# Shaping a minibinder against a bacterial S24-like peptidase

The target was a bacterial peptidase S24-like protein, or one domain of it: MSETRINVETFKQNLNATGQDFKHNMSSEGSCSENEPYAMQVIDDSMEPEFAKGCVIVIDPTGIVRDGAYVFAIDDKDEYIFRQLRIVEGKYILVALNDDYEAIEISGMKRIEGVITQRSAGSYRPPNGKRRSYHKWYDK

The starting design was a 64-residue minibinder: GRESGEREEERPLPIRISAEQFDRSYIERIVEQHRDELRRFGVDPEDFRELLYDLYRYYREKRQ

Folding the sequences together gives this model.
Amino acid sequence: MSETRINVETFKQNLNATGQDFKHNMSSEGSCSENEPYAMQVIDDSMEPEFAKGCVIVIDPTGIVRDGAYVFAIDDKDEYIFRQLRIVEGKYILVALNDDYEAIEISGMKRIEGVITQRSAGSYRPPNGKRRSYHKWYDK
Amino acid sequence: GRESGEREEERPLPIRISAEQFDRSYIERIVEQHRDELRRFGVDPEDFRELLYDLYRYYREKRQ
């Protein structure tokens, strides 16, 4: 019942603005759209404290996938999910930074849609009151 | 309890970032276009602008 997953229907519709023209865009959009990064808002607390609910992340479909990377992936129920990837003994495991969430094993690298490269300061407020005045880069 | 009726019908994201049109004029348009939505969902538009400018710098460096 802990729904840490991003709604696939909503995601596809938002990314595909009109939805109906997606088929034409797919056939004509070829090279650049597949490799272009996109921004998303984190919708739950599964990746706190590093990625606070409400912050903005940037996903790079061409990012280098490695153990420890933060990834946008397709989980074992074929839904999009934002997690940290752990590669242990050849197994690909999606873990949340929030301990309240269970790890999820996926079948492999093909389930990774992209790597999170940036996080905005968004709605995140550090406990010490000093705001991070900028976004943060990952995987640089 | 009941999850129906939350304010989830309008989400500002995802926003695809066009590498071909990605210049300063584009960044300013995207920020202004989404300013009210960003604020409603707790995102400071200035933070979003900074994120886009850093990405712009990254693309320029990579695309040289």
């Amino acid at each position: 019942m802990s729904e840490t997953r991003i709604n696939v229907e909503t995601f596809k519709q938002n990314l595909n603005a009109t939805g109906q023209d997606f088929k034409h865009n797919m056939s004509s959009e070829g090279s650049c759209s597949e490799n272009e990064p996109y921004a998303m808002q984190v919708i739950d607390d599964s990746m706190e404290p590093e990625f606070a609910k409400g912050c903005v992340i940037v996903i790079d479909p061409t990012g280098i996938v490695r153990d420890g990377a933060y990834v946008f992936a397709i989980d074992d129920k074929d839904e999009y999910i934002f997690r940290q990837l752990r590669i242990v003994e050849g197994k690909y495991i999606l873990v949340a930074l929030n301990d309240d969430y269970e790890a999820i094993e996926i079948s492999g690298m093909k389930r990774i849609e992209g790597v999170i490269t940036q996080r905005s300061a968004g709605s995140y407020r550090p406990p010490n009151g000093k705001r991070r005045s900028y976004h943060k880069w990952y995987d640089k | 309890g009941r999850e129906s009726g939350e304010r989830e019908e309008e989400r500002p994201l995802p926003i695809r970032i066009s590498a071909e049109q990605f210049d300063r004029s584009y960044i300013e348009r995207i920020v202004e276009q989404h300013r009210d939505e960003l604020r409603r969902f707790g995102v400071d538009p200035e933070d979003f602008r900074e994120l886009l400018y850093d990405l712009y710098r990254y693309y320029r460096e990579k695309r040289q």

The site spanned target strands containing A39, V56, V58 and Q118, together with neighbouring helices and loops. All structures were computed, and each substitution's effect was inferred from those predictions rather than measured.

Each step altered the template, meaning the best design so far. Residues belong to the binder unless identified as the target's.

## Step 1: R16H and L51E

The predicted consequence of R16H with L51E was weakened binding. The pair shortened a basic strand residue and put a charge on the second helix. Neither design could be placed reliably on the target, so contacts offered no explanation. The starting design remained the template.

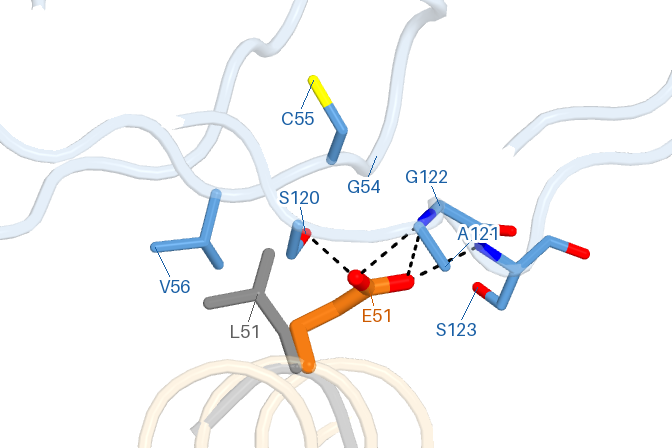
L51E near target V56 and S120, with the old binder laid onto the new pose, the old side chain gray, the new one orange and target residues blue. In every panel, a dashed line is a polar contact in that particular model; the description keeps to bonds found in a majority of the models.

## Step 2: A19R

The A19R variant showed better predicted binding and became the template. A credible binding arrangement emerged, in which this loop arginine lay against target P37 and formed a salt bridge with target D60. Arginine's reach and positive charge, both lacking in alanine, probably helped position the binder.

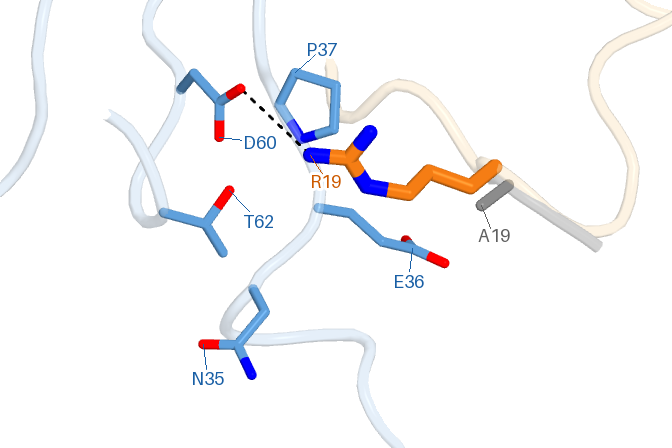
A19R with target E36, P37 and D60.

## Step 3: Q21Y

With Q21Y, the binder was predicted to bind much like the template, which was retained. Loop residue Q21 had only grazed target F22, and tyrosine found no consistent partner. New contacts from P12 to target Q41 and from P14 to target N14 brought no clear advantage.

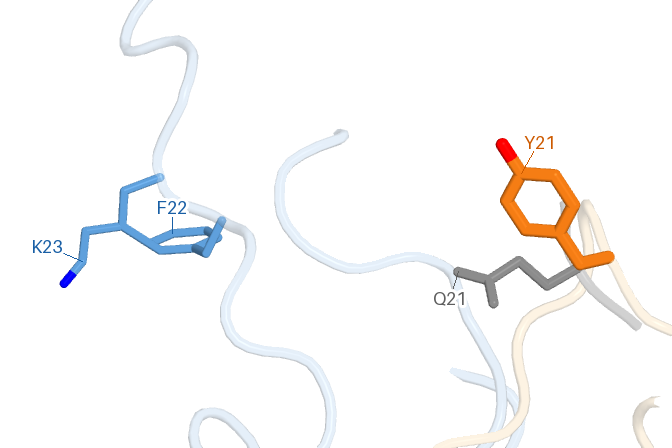
Q21Y near target F22 and K23.

## Step 4: R11I and L55I

As far as predicted binding went, R11I with L55I was neutral and was not kept. Loop residue R11 had brushed target N14, whereas isoleucine rested on target I6. In the second helix, position 55 traded target W137 for target V58 and Q118. Contacts gained elsewhere may have been offset by the loss of D47's salt bridge to target R131.

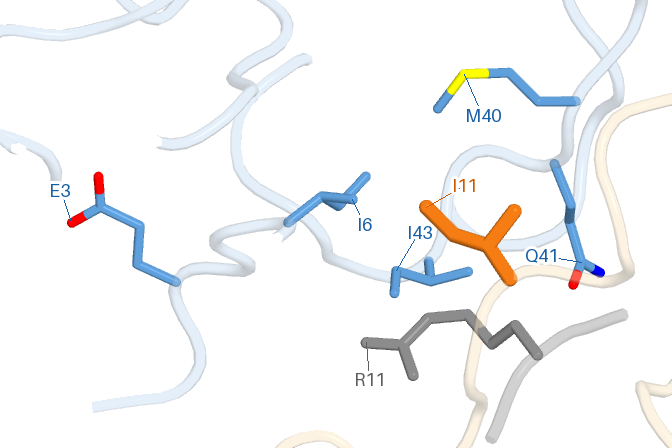
R11I with target I6, M40 and I43.

## Step 5: I17R and D44R

Introducing I17R and D44R sharply lowered predicted binding, and the template stood. Loop residue I17 had nestled against target P37 and Y38, sharing a backbone hydrogen bond with the proline, while D44 scarcely reached target R131. The variant had no reliable placement. Putting a charge at a hydrophobic contact was a plausible cause, although the substitutions were not separated.

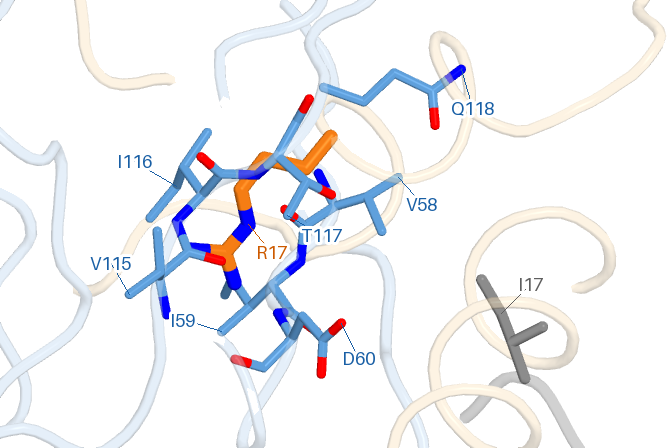
I17R near target V58, D60 and Q118, with the variant laid onto the earlier design's pose.

## Step 6: P12T and L51Y

Put simply, P12T with L51Y made the modelled binder stick far less tightly, and both were discarded. Loop residue P12 had no regular partner, but L51 had occupied a patch formed by target V56, V58, Q118, S120 and H135. Tyrosine's hydroxyl may have been costly to bury there, though the variant's uncertain placement left this unresolved.

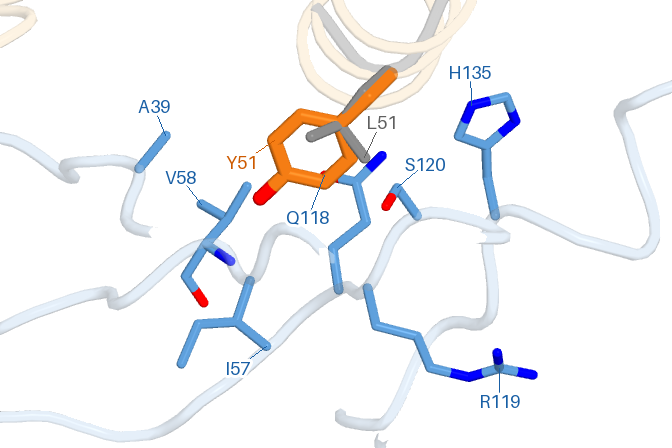
L51Y near target V58, Q118 and H135, with the variant laid onto the earlier design's pose.

## Step 7: Q21V and F48V

The computed consequence of Q21V with F48V was weakened binding, so neither was kept. Q21 had been peripheral, whereas F48, on the second helix, had covered target A39 and V56. The variant could not be placed with confidence. Valine was perhaps too short to span that hydrophobic surface.

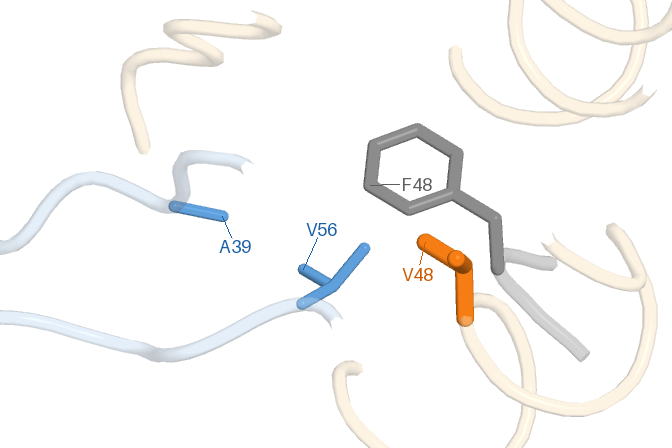
F48V with target A39 and V56.

## Step 8: S18R

The S18R variant showed essentially unchanged predicted binding and was set aside. Both loop residues merely skimmed target E36. R19 lost its contacts with target P37 and D60, while D54 and L55 gained packing against target H135 and Q118, respectively, possibly in compensation.

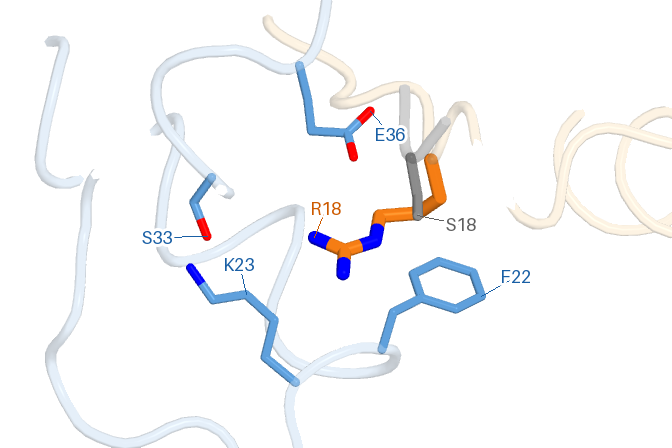
S18R near target S33 and E36.

## Step 9: V43L

With V43L, the binder was expected to hold the target about as tightly as the template, which stayed. The loop valine had touched target Q41 and V56, and leucine kept only the latter contact. Extra hydrophobic bulk apparently offered little here.

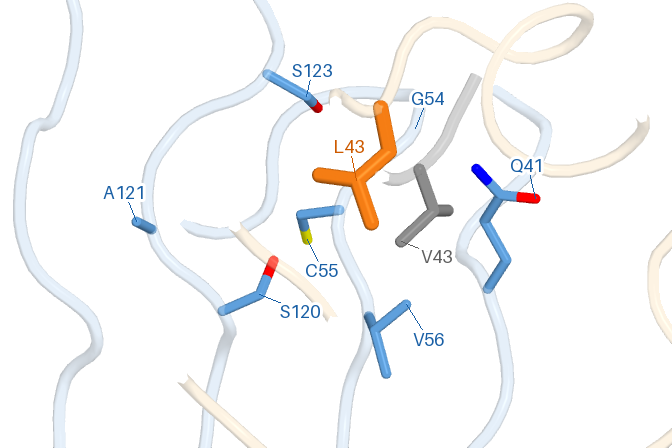
V43L with target Q41 and V56.

## Step 10: Y58R

For predicted binding, Y58R was beneficial and was carried forward. Tyrosine on the second helix had leaned against target W137. Arginine preserved that contact and added a salt bridge to target D139, while R19 gained a backbone hydrogen bond to target E36. Arginine likely suited position 58 because it could lie along an aromatic ring while reaching an acid.

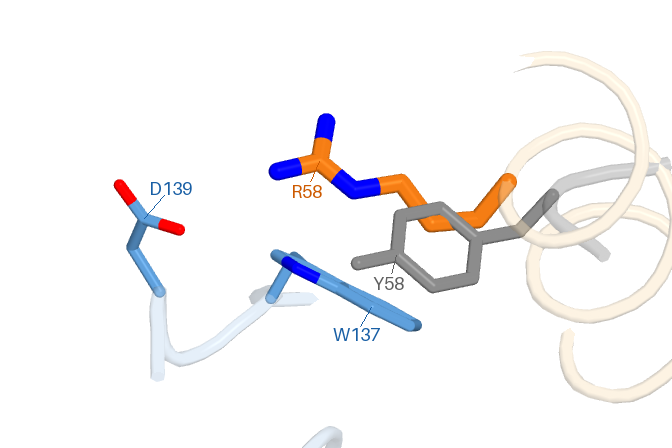
Y58R with target W137 and D139.

## Step 11: L51I and L55A

Introducing L51I and L55A lowered predicted binding, and both were dropped. Unlike leucine, isoleucine at position 51 did not pack against target V58, Q118 or R119. Alanine at position 55 hardly reached target W137, and F48 lost target V56. Together, a branch nearer the backbone and a shorter side chain appeared to thin the helix's packing.

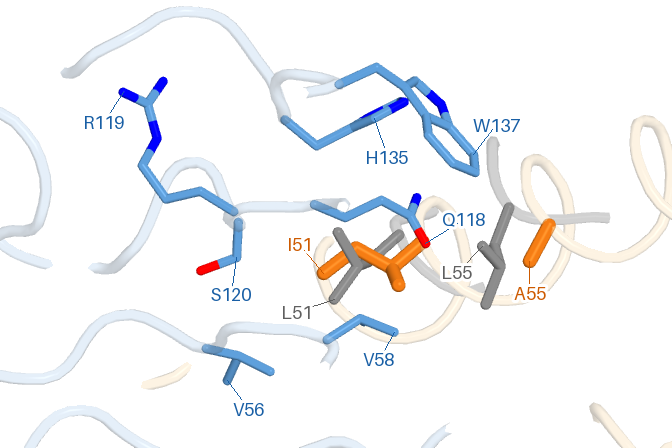
L51I and L55A with target V56, V58, Q118 and W137.

## Step 12: V43N

Put simply, V43N left the modelled binder sticking much as before, and the template was unchanged. Asparagine gave up valine's contact with target Q41, stayed against target V56 and hydrogen-bonded to the backbone of target G54. Other hydrogen bonds came and went. Position 43 seemed to tolerate both polar and nonpolar residues.

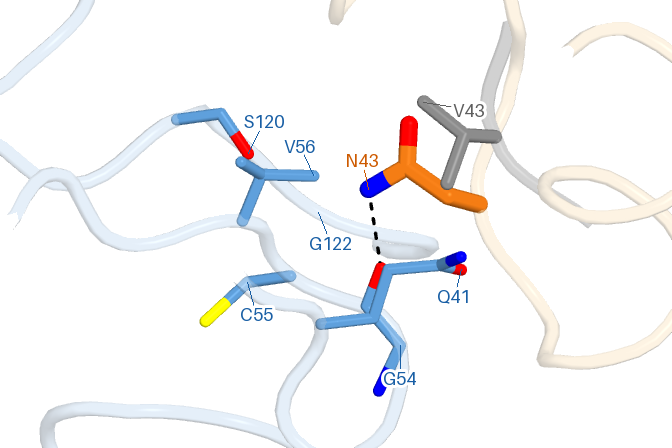
V43N with target G54 and V56.

## Step 13: R19A and H34S

The predicted consequence of R19A with H34S was greatly weakened binding, and the pair was rejected. R19 had formed salt bridges with target E36 and D60 and a hydrogen bond with target T62, while H34, on the first helix, had no stable contact. Reliable placement disappeared. Read alongside step 2, this implicated the lost arginine, although H34S may have contributed.

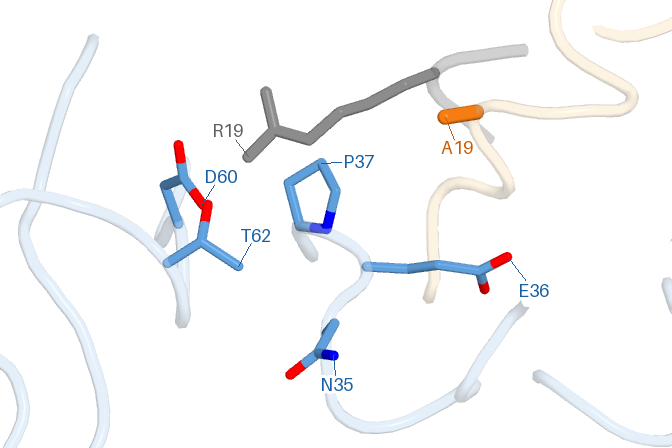
R19A with target E36, D60 and T62.

## Step 14: P12L and L51F

The variant carrying P12L and L51F showed better predicted binding and became the template. Of proline's partners, target M40, Q41 and I43, L12 retained only the glutamine. F51 kept all of leucine's contacts, including the backbone hydrogen bond to target Q118. A ring without tyrosine's hydroxyl may have filled this patch more fully, but neither substitution was tested alone.

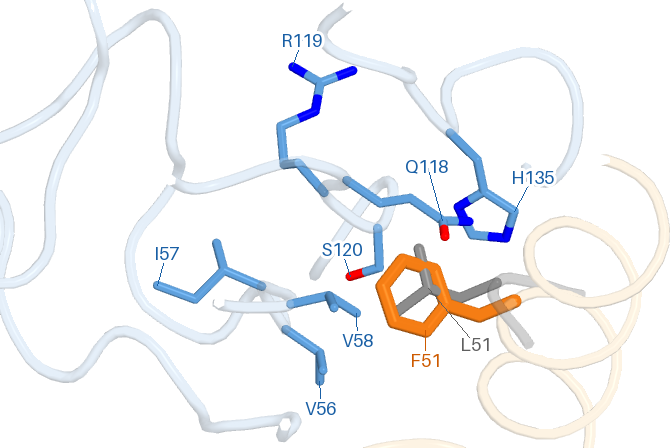
L51F with target V56, V58, Q118 and H135.

## Step 15: P14I

With P14I, the binder was predicted to bind more tightly, and the substitution was adopted. This strand position kept its contacts with target F11, N14 and L15 and extended them to target Y38 and M40. Its backbone also hydrogen-bonded to target T18. Isoleucine favors strands and has the backbone NH that proline lacks, so both packing and backbone geometry may have helped.

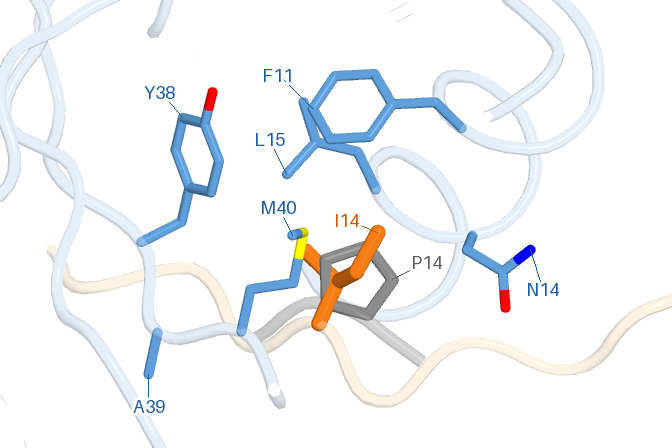
P14I with target F11, L15, Y38 and M40.

## Step 16: Q21M and D54R

As far as computed binding went, Q21M with D54R was beneficial, and both entered the template. The old residues had made only glancing contacts. M21 now rested against target H24, while R54, on the second helix, lay against target H135 and W137 and hydrogen-bonded to the histidine. K62 also gained a salt bridge to target D139. Credit could not be assigned to either substitution individually.

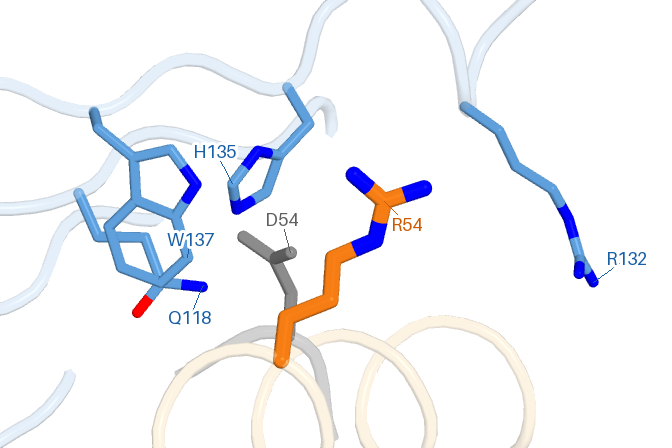
D54R with target H135 and W137.

## Step 17: K62L

Introducing K62L lowered predicted binding, so lysine stayed. Near the end of the second helix, K62 had paired with target D139, which leucine only brushed. Loss of that charge pair was the likely cause.

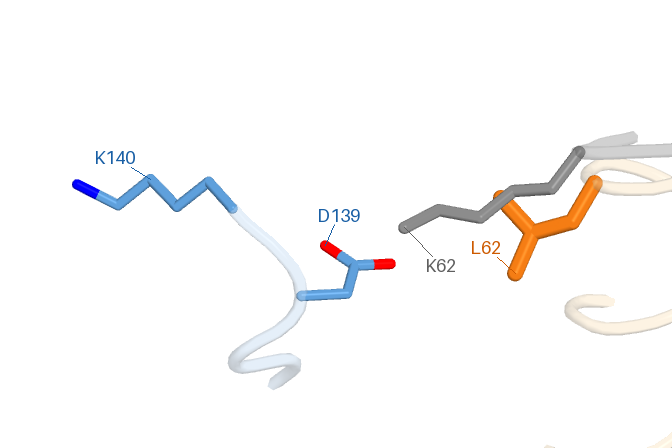
K62L with target D139 and K140.

## Step 18: I15Y

Put simply, I15Y made the modelled binder stick much less tightly, and it was discarded. Both strand residues formed the same backbone hydrogen bond with target A39, so the contacts did not explain the large decline.

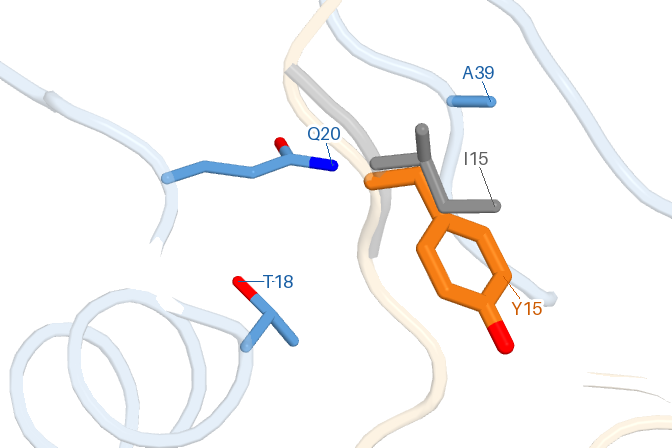
I15Y with target T18, Q20 and A39.

## The final design and its interface

The best design carried P12L, P14I, A19R, Q21M, L51F, D54R and Y58R, and was predicted to bind far better than the start, through a confidently modelled interface: GRESGEREEERLLIIRISREMFDRSYIERIVEQHRDELRRFGVDPEDFREFLYRLYRRYREKRQ

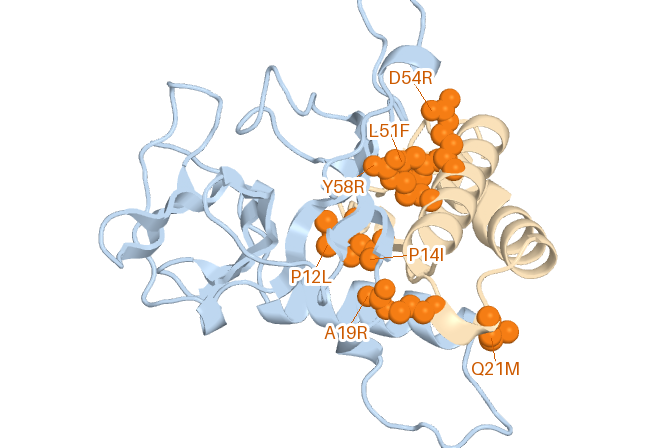
The final complex, with the target pale blue, the binder pale orange and side chains that differ from the start as orange spheres.

The predictions favored an extended binder segment whose backbone at positions 13, 15 and 17 paired with target Q41, A39 and P37. Isoleucine suited positions 14, 15 and 17, and arginine at 19 reached the acidic region around target D60.

Along the second helix, they favored bulky hydrophobic residues at 48 and 51, with leucine or isoleucine at 55, over target A39, V56 and V58. Long basic side chains at 54, 58 and 62 complemented target H135, W137 and D139. Positions 18 and 43 tolerated the substitutions tried.

The predictions argued against tyrosine at 15 and against removing the positive charge at 19 or 62. Less certainly, because the evidence came from paired substitutions, they also disfavored arginine at 17, smaller side chains at 48 and 55, and glutamate, tyrosine or isoleucine at 51.